Scientist: The target is a PadR family transcriptional regulator from Arthrobacter echini, possibly just one domain of it. The binder is a nanobody, numbered sequentially along its chain.

Target: MRTILRYVSDGAWPLQWIRACLELAVLGSVIEAPLHGYGIAQHLEGRGFGRLKGGSLYPVLARLENAGHVEAAWQQGDFGPSRKYYTITGAGRRYLTDGLTQWKALARALDPAEEL

Starting nanobody: QVQLVESGGGLAKPGGSLRLSCVATGTISGIVSEGWYRQAPGKDRELVAEIFVGDFEIYADSVKGRFTISRDDAKNAVYLQMSDLKSEDTAVYYCNILKLETVGGKKEIHQYWGQGTRVTVSS

Folding the sequences together gives this model.
Amino acid sequence: MRTILRYVSDGAWPLQWIRACLELAVLGSVIEAPLHGYGIAQHLEGRGFGRLKGGSLYPVLARLENAGHVEAAWQQGDFGPSRKYYTITGAGRRYLTDGLTQWKALARALDPAEEL
Amino acid sequence: QVQLVESGGGLAKPGGSLRLSCVATGTISGIVSEGWYRQAPGKDRELVAEIFVGDFEIYADSVKGRFTISRDDAKNAVYLQMSDLKSEDTAVYYCNILKLETVGGKKEIHQYWGQGTRVTVSS
């Protein structure tokens, strides 16, 4: 077998890992500027998270919006599609920062060579 | 108040190349994306390529592998390198910027457009 079978998803990591961190990945994708859902999916694909289906992505966006971590901005005007963009909020930035800190701590806790 | 000035359009033969440029002046804060659209006679304006903050790029399927969008933040410029041109690429090409703006306490994405530059591909 010439292929690493544990990477059957089209992402760089096991699907279970991607699902566990998807809220943080989505927040990271909009840290610099707003994106619409398709742009978020494309950005995450380019970062190695694989092709996200709408059935996976849009529930995460809804949870983040309901929690106040992102908010909507709608594209105005007559040209191009009318699209919903997601902008990160101050609460969303704090959630991302705290989450990244905890994931780094988790990674250290998993490594038997690391001191806690 | 963003002003966009396109250049680089013209006549090309099939298989040829052109490079479109767009320079932005005025208030350039809050940019979400920069892009190129095109409109052929009798057709709707369509996305060609778009580049977002963080440098990820979106292309129409019809131009993938042939066109490349890029930007130069120091010059407030966005470029479209067009290669392997085909007759179906004939259109007016428009530079576009999307900006995040707050209007009446609500966040909105507003569009800004250049005047367009004509590209003609014919044998």

Where is the site?

Colleague: It spans the target's P34 loop, the helix bearing Y38 and Q42, and the strands around Q75 and Y85. Every structure and outcome here is a computed prediction, with nothing measured in a lab. Each round is compared with the reference, the best design so far.

Scientist: In the binder, I31 grazes target A33, and L100 rests on target P34 and T87. What does I31V+L100R do to binding?

Colleague: It is predicted to impair it greatly. V31 has no stable contact, and R100 hydrogen-bonds to target T87 but leaves P34. Losing nonpolar contact may outweigh the new bond.

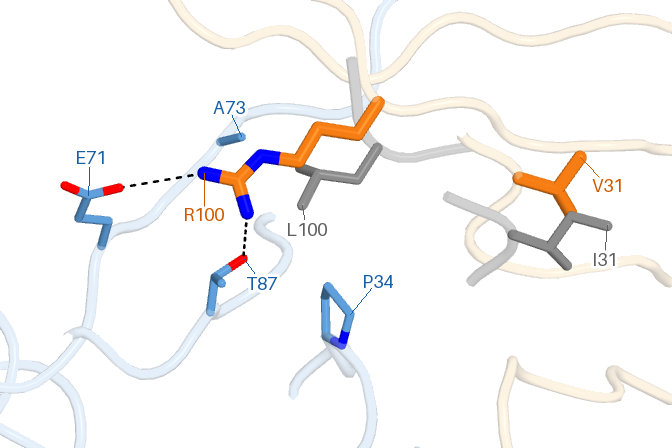
I31V+L100R near target P34 and T87, with old side chains gray, new ones orange and target residues blue. Throughout, dashed lines are the polar contacts of just the one model drawn; the text counts only contacts that most of the models share.

Scientist: Binder L98 and Q111 both lie against target Q75, and Q111 hydrogen-bonds to the backbone of target Q76 and F79. Could L98N+Q111S weaken the interaction?

Colleague: Unlikely; it should strengthen it, and this becomes the reference. S111 hydrogen-bonds to target Q75 and pairs backbones with Q76, while N98 skims Q75 and Y85. Compact polar side chains may suit this polar strand.

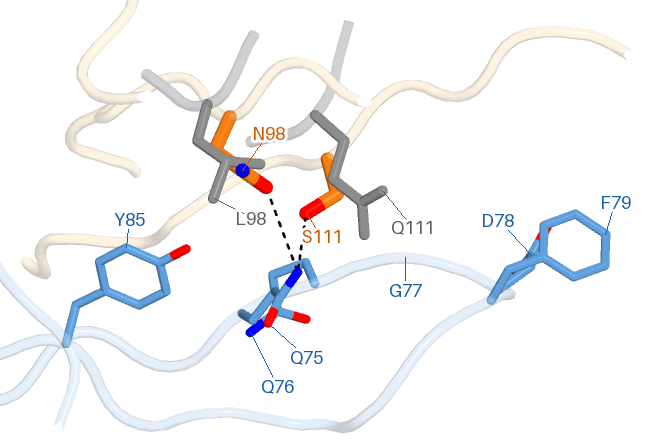
L98N+Q111S beside target Q75, Q76 and Y85.

Scientist: Binder V53 brushes target E32 and A33, while F56 covers target L35, G39, Q42 and H43. Does V53L+F56N weaken binding?

Colleague: Yes, sharply, by the prediction. L53 packs against target A33, but N56 keeps only H43, adding a hydrogen bond there. That probably cannot replace a ring's broad coverage.

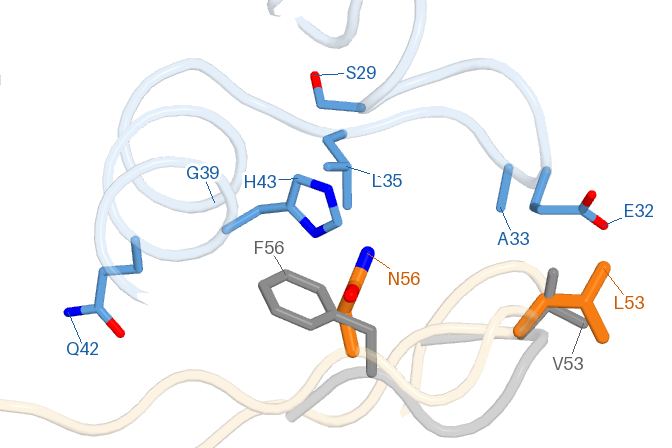
V53L+F56N near target A33, L35, Q42 and H43.

Scientist: Next is V53A+E108I, changing that valine again and a binder glutamate lying against target Q76. What outcome is expected?

Colleague: Likely improved, so both mutations carry forward. A53 still grazes target A33, I108 stays on Q76, and binder S33 gains a hydrogen bond to target Y85. Isoleucine may be easier to bury than a charge, though either mutation could be responsible.

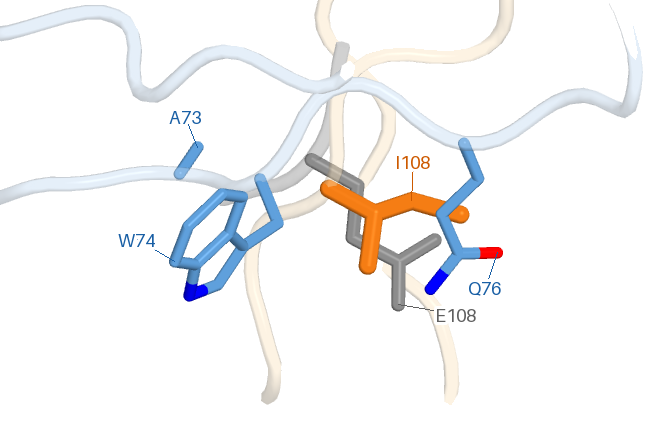
E108I beside target W74 and Q76.

Scientist: Binder Y59 hydrogen-bonds through its backbone to target Q42, and S111 bonds to target Q75 and Q76. Does Y59L+S111A weaken or strengthen the association?

Colleague: It weakens it in the model. L59 only brushes target Y38, and A111 keeps the backbone pairing but cannot hydrogen-bond to Q75. The two lost bonds may matter together.

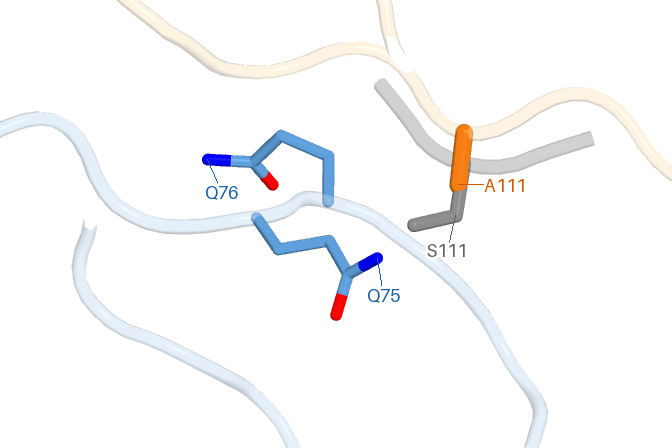
S111A beside target Q75 and Q76.

Scientist: Binder V32 sits on target P34 and Y85, and I58 on target Y38, G39 and Q42. After V32L+I58T, does the nanobody bind more or less avidly?

Colleague: Far less avidly, the prediction suggests. No reliable pose emerges, so contacts cannot explain the result.

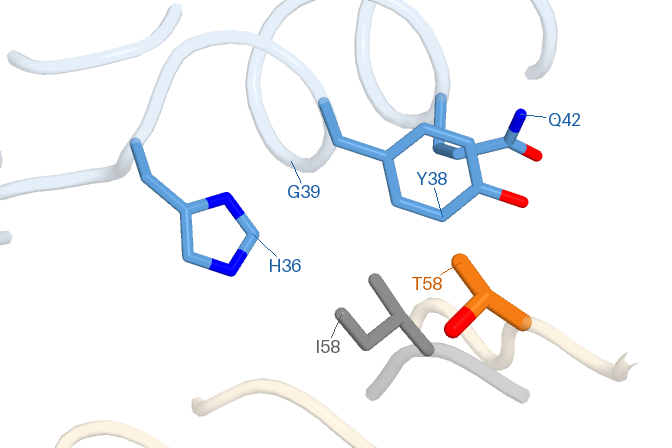
I58T near target Y38, G39 and Q42.

Scientist: Binder I58 lies along that helix, and N98 now hydrogen-bonds to target Q75 and Y85. Explain what I58M+N98Q does.

Colleague: It severely impairs predicted binding. M58 trades target Q42 for H36, and Q98 loses both hydrogen bonds. The extra methylene may push the amide out of position.

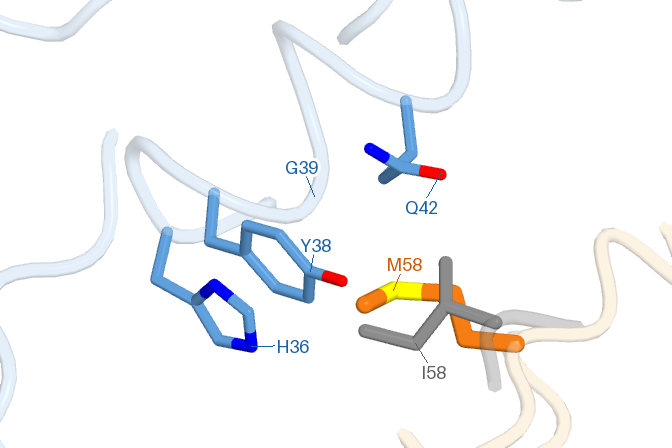
I58M near target H36, Y38 and Q42.

Scientist: Binder I109 packs against target A73, W74, Q75 and Y85, pairing backbones with W74 and Q76. Could I109M, together with I58D on the helix, weaken the interaction?

Colleague: Yes, it likely weakens it greatly. M109 keeps the pairing, but D58 only skims target Y38, and binder E50 loses its bond to target H36. A carboxylate is probably a poor substitute on that aromatic ring.

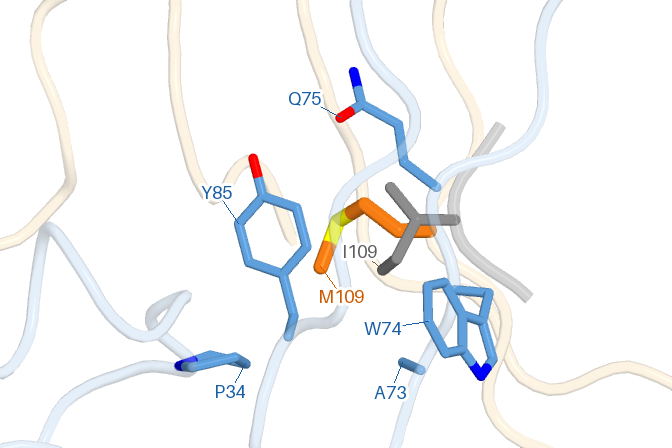
I109M beside target W74, Q75 and Y85.

Scientist: Binder E50 hydrogen-bonds to target H36 and Y85, while A53 grazes target A33. Does E50Y+A53L weaken binding?

Colleague: Yes, the computed loss is large. L53 packs against target A33, but Y50 finds no stable partner. A bulky ring apparently cannot bridge two polar side chains as the carboxylate does.

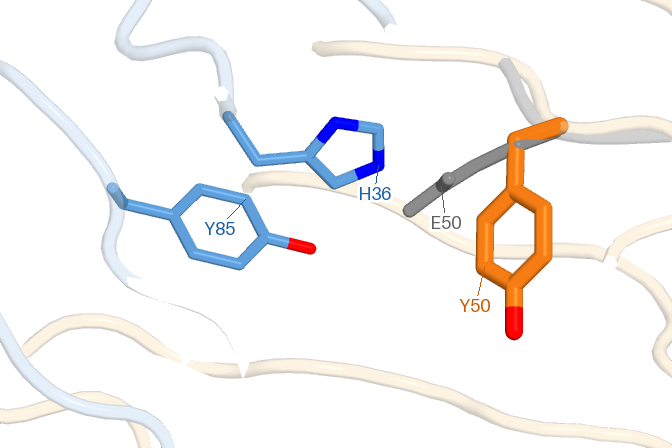
E50Y near target H36 and Y85.

Scientist: With binder A53 at target A33, and S111 bonded to target Q75 and Q76, what is expected of A53P+S111N?

Colleague: Likely impaired relative to the reference. P53 packs against target A33, and N111 swaps the Q75 hydrogen bond for one to the F79 backbone. Binder F52 slips off target G39, so proline may be distorting CDR2.

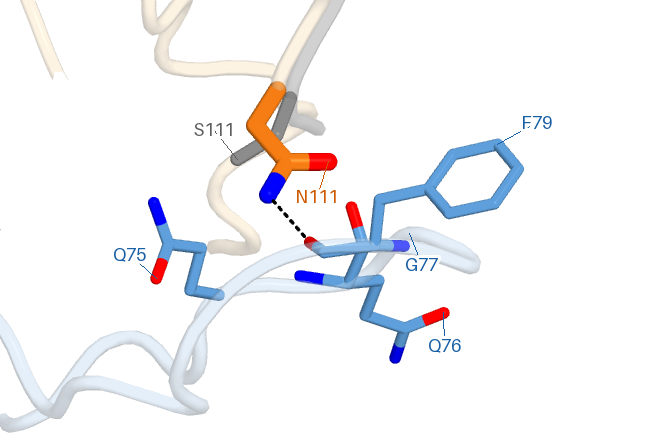
S111N near target Q75, Q76 and F79.

Scientist: Binder F52 rests on target L35, H36 and G39, and G54 brushes target A33. Does F52H+G54V weaken or strengthen the association?

Colleague: It is predicted to weaken it greatly. H52 bonds to the backbone of target P34 and V54 reaches E32, but binder S33, E50 and N98 all lose hydrogen bonds to target Y85. A shifted CDR2 may disrupt that network.

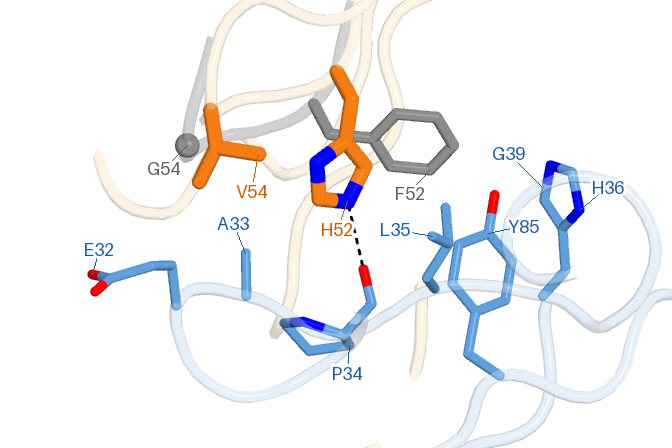
F52H+G54V near target E32, P34, L35 and Y85.

Scientist: Binder N98 bonds to target Q75 and Y85, and I109 pairs with the target strand at W74 and Q76. After N98W+I109W, is binding more or less avid?

Colleague: Much less avid in the model. W98 merely packs against target Q75, and W109 touches P34, A73 and Y85 but loses the backbone pairing. Two large rings probably wedge the strands apart.

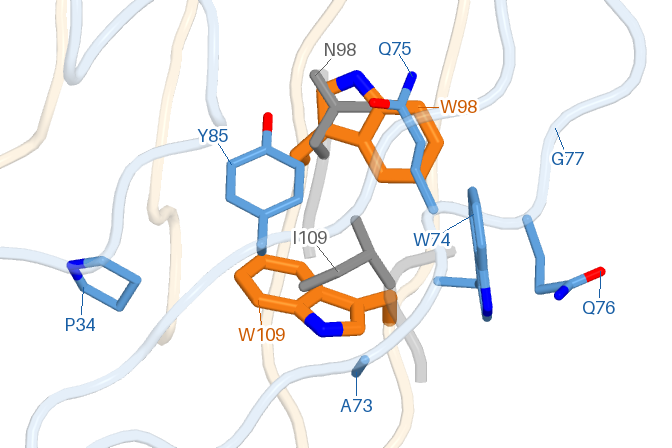
N98W+I109W near target W74, Q75, Q76 and Y85.

Scientist: Binder D55 has no lasting target contact, while I109 lies along that same strand. What does D55G+I109V do?

Colleague: It enhances predicted binding and becomes the reference. G55 makes no stable contact either, and V109 keeps the backbone pairing and packs against target Q75 and Y85. The contacts don't explain the gain, though valine suits strands and glycine may ease the CDR2 turn.

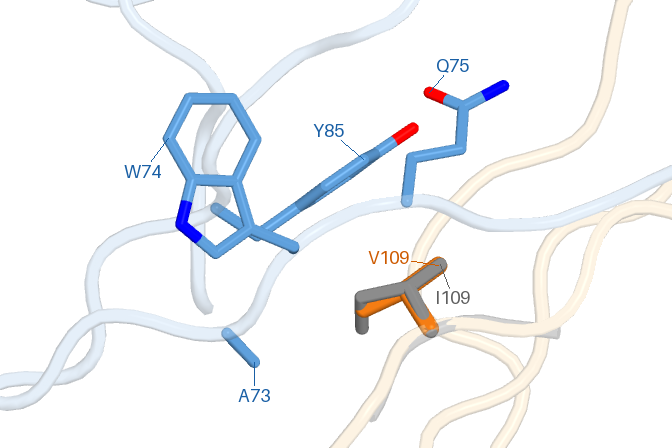
I109V beside target W74, Q75 and Y85.

Scientist: Binder E50 now forms a salt bridge with target R83, besides bonding to H36 and Y85, and L100 grazes target A73. Could E50K+L100V weaken the interaction?

Colleague: Yes, it likely weakens it severely. K50 only leans on target H36, and V100 has no stable contact. Reversing the charge near target R83 plausibly turns attraction into repulsion.

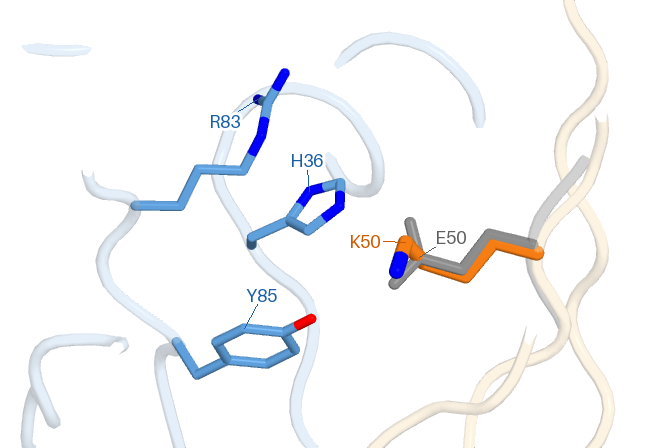
E50K near target H36, R83 and Y85.

Scientist: Binder S33 hydrogen-bonds to target Y85, and S111 to target Q75 and Q76. Does S33A+S111Q weaken binding?

Colleague: No, predicted binding looks about the same, and the reference stays. Binder A33 packs against target Y85, and Q111 against Q75, keeping the Q76 backbone pairing. Packing may compensate, so neither hydroxyl seems essential.

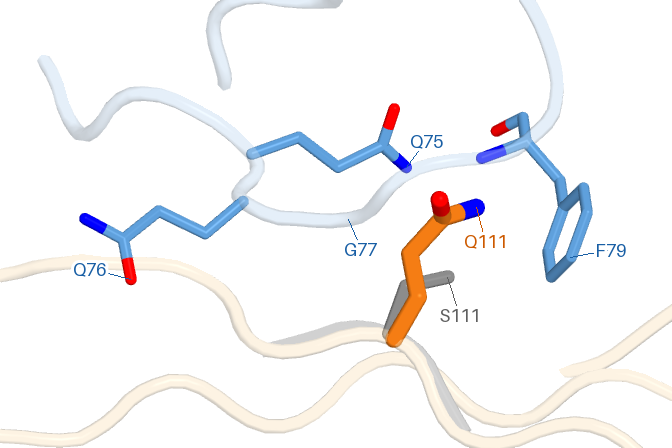
S111Q beside target Q75 and Q76.

Scientist: Binder I58 sits on target Y38 and Q42, and V109 on target Q75 and Y85. What outcome is expected for I58H+V109H?

Colleague: Likely much impaired. Both histidines keep those partners, but binder K107 loses its salt bridge to target E71 and F52 leaves target G39. Polar rings may fit less well and displace their neighbours.

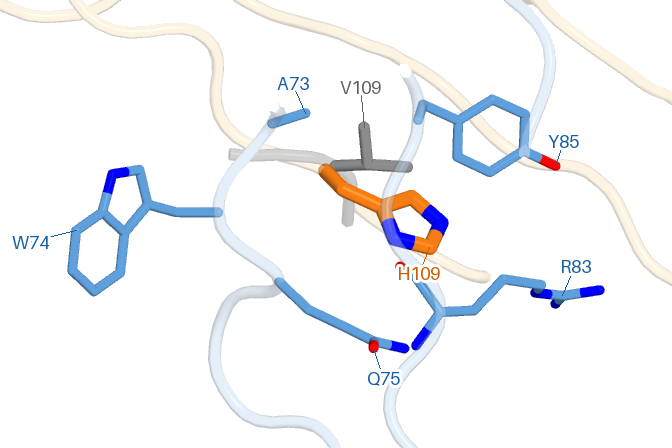
V109H near target W74, Q75 and Y85.

Scientist: Binder A53 brushes target A33, and I58 contacts target Y38 and Q42. Does A53G+I58P weaken or strengthen the association?

Colleague: The model has it far weaker. G53 skims target A33 and L35, P58 loses stable contact, and binder E50's bonds to target H36 and Y85 disappear. Proline may deform the binder's strand.

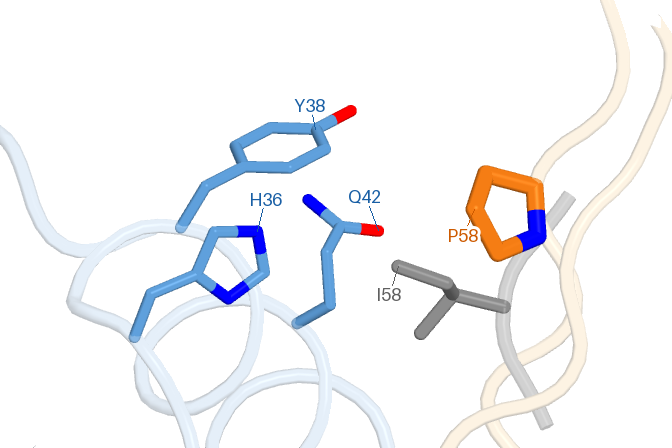
I58P near target H36, Y38 and Q42.

Scientist: Which design is best overall?

Colleague: The one carrying V53A+D55G+L98N+E108I+I109V+Q111S. It is predicted to bind far better than the start, with a confidently modelled interface.

Its sequence: QVQLVESGGGLAKPGGSLRLSCVATGTISGIVSEGWYRQAPGKDRELVAEIFAGGFEIYADSVKGRFTISRDDAKNAVYLQMSDLKSEDTAVYYCNINKLETVGGKKIVHSYWGQGTRVTVSS

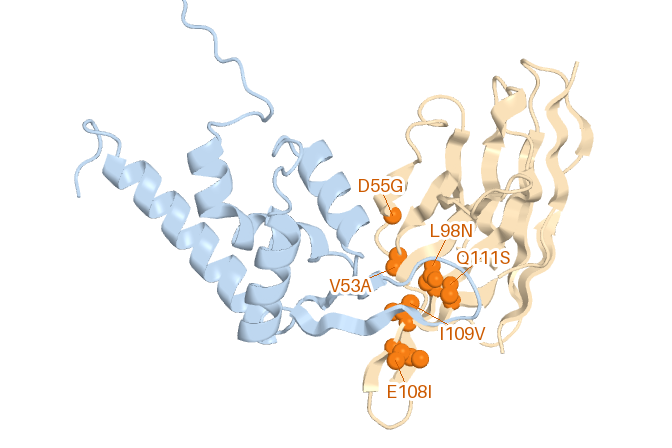
The final complex, with the target pale blue, the binder pale orange and side chains that differ from the start as orange spheres.

Scientist: So what does this target want from a binder?

Colleague: The mutations come in pairs, so individual roles are inferred. The predictions favor backbone pairing from binder 109 and 111 to target W74 and Q76, with a compact branched residue at 109 and serine at 111, though glutamine seems tolerated there. They favor a polar core, with binder E50 meeting target H36, R83 and Y85, and a short amide at binder 98 also bonding to Y85.

Around that core, they favor nonpolar cover: binder F52, F56 and I58 over the target stretch from L35 to H43, V32 on target P34, I108 on target Q76, and W113 on target F79. Binder K107 adds a salt bridge to target E71, and the preferred CDR2 has alanine at 53 and glycine at 55.

On these predictions, avoid bulky or positive residues at binder 50, polar substitutes at 52 and 56, and larger side chains at 53, 98 and 109. Leave I58 in place, since every pair that replaces it is predicted to bind much more weakly.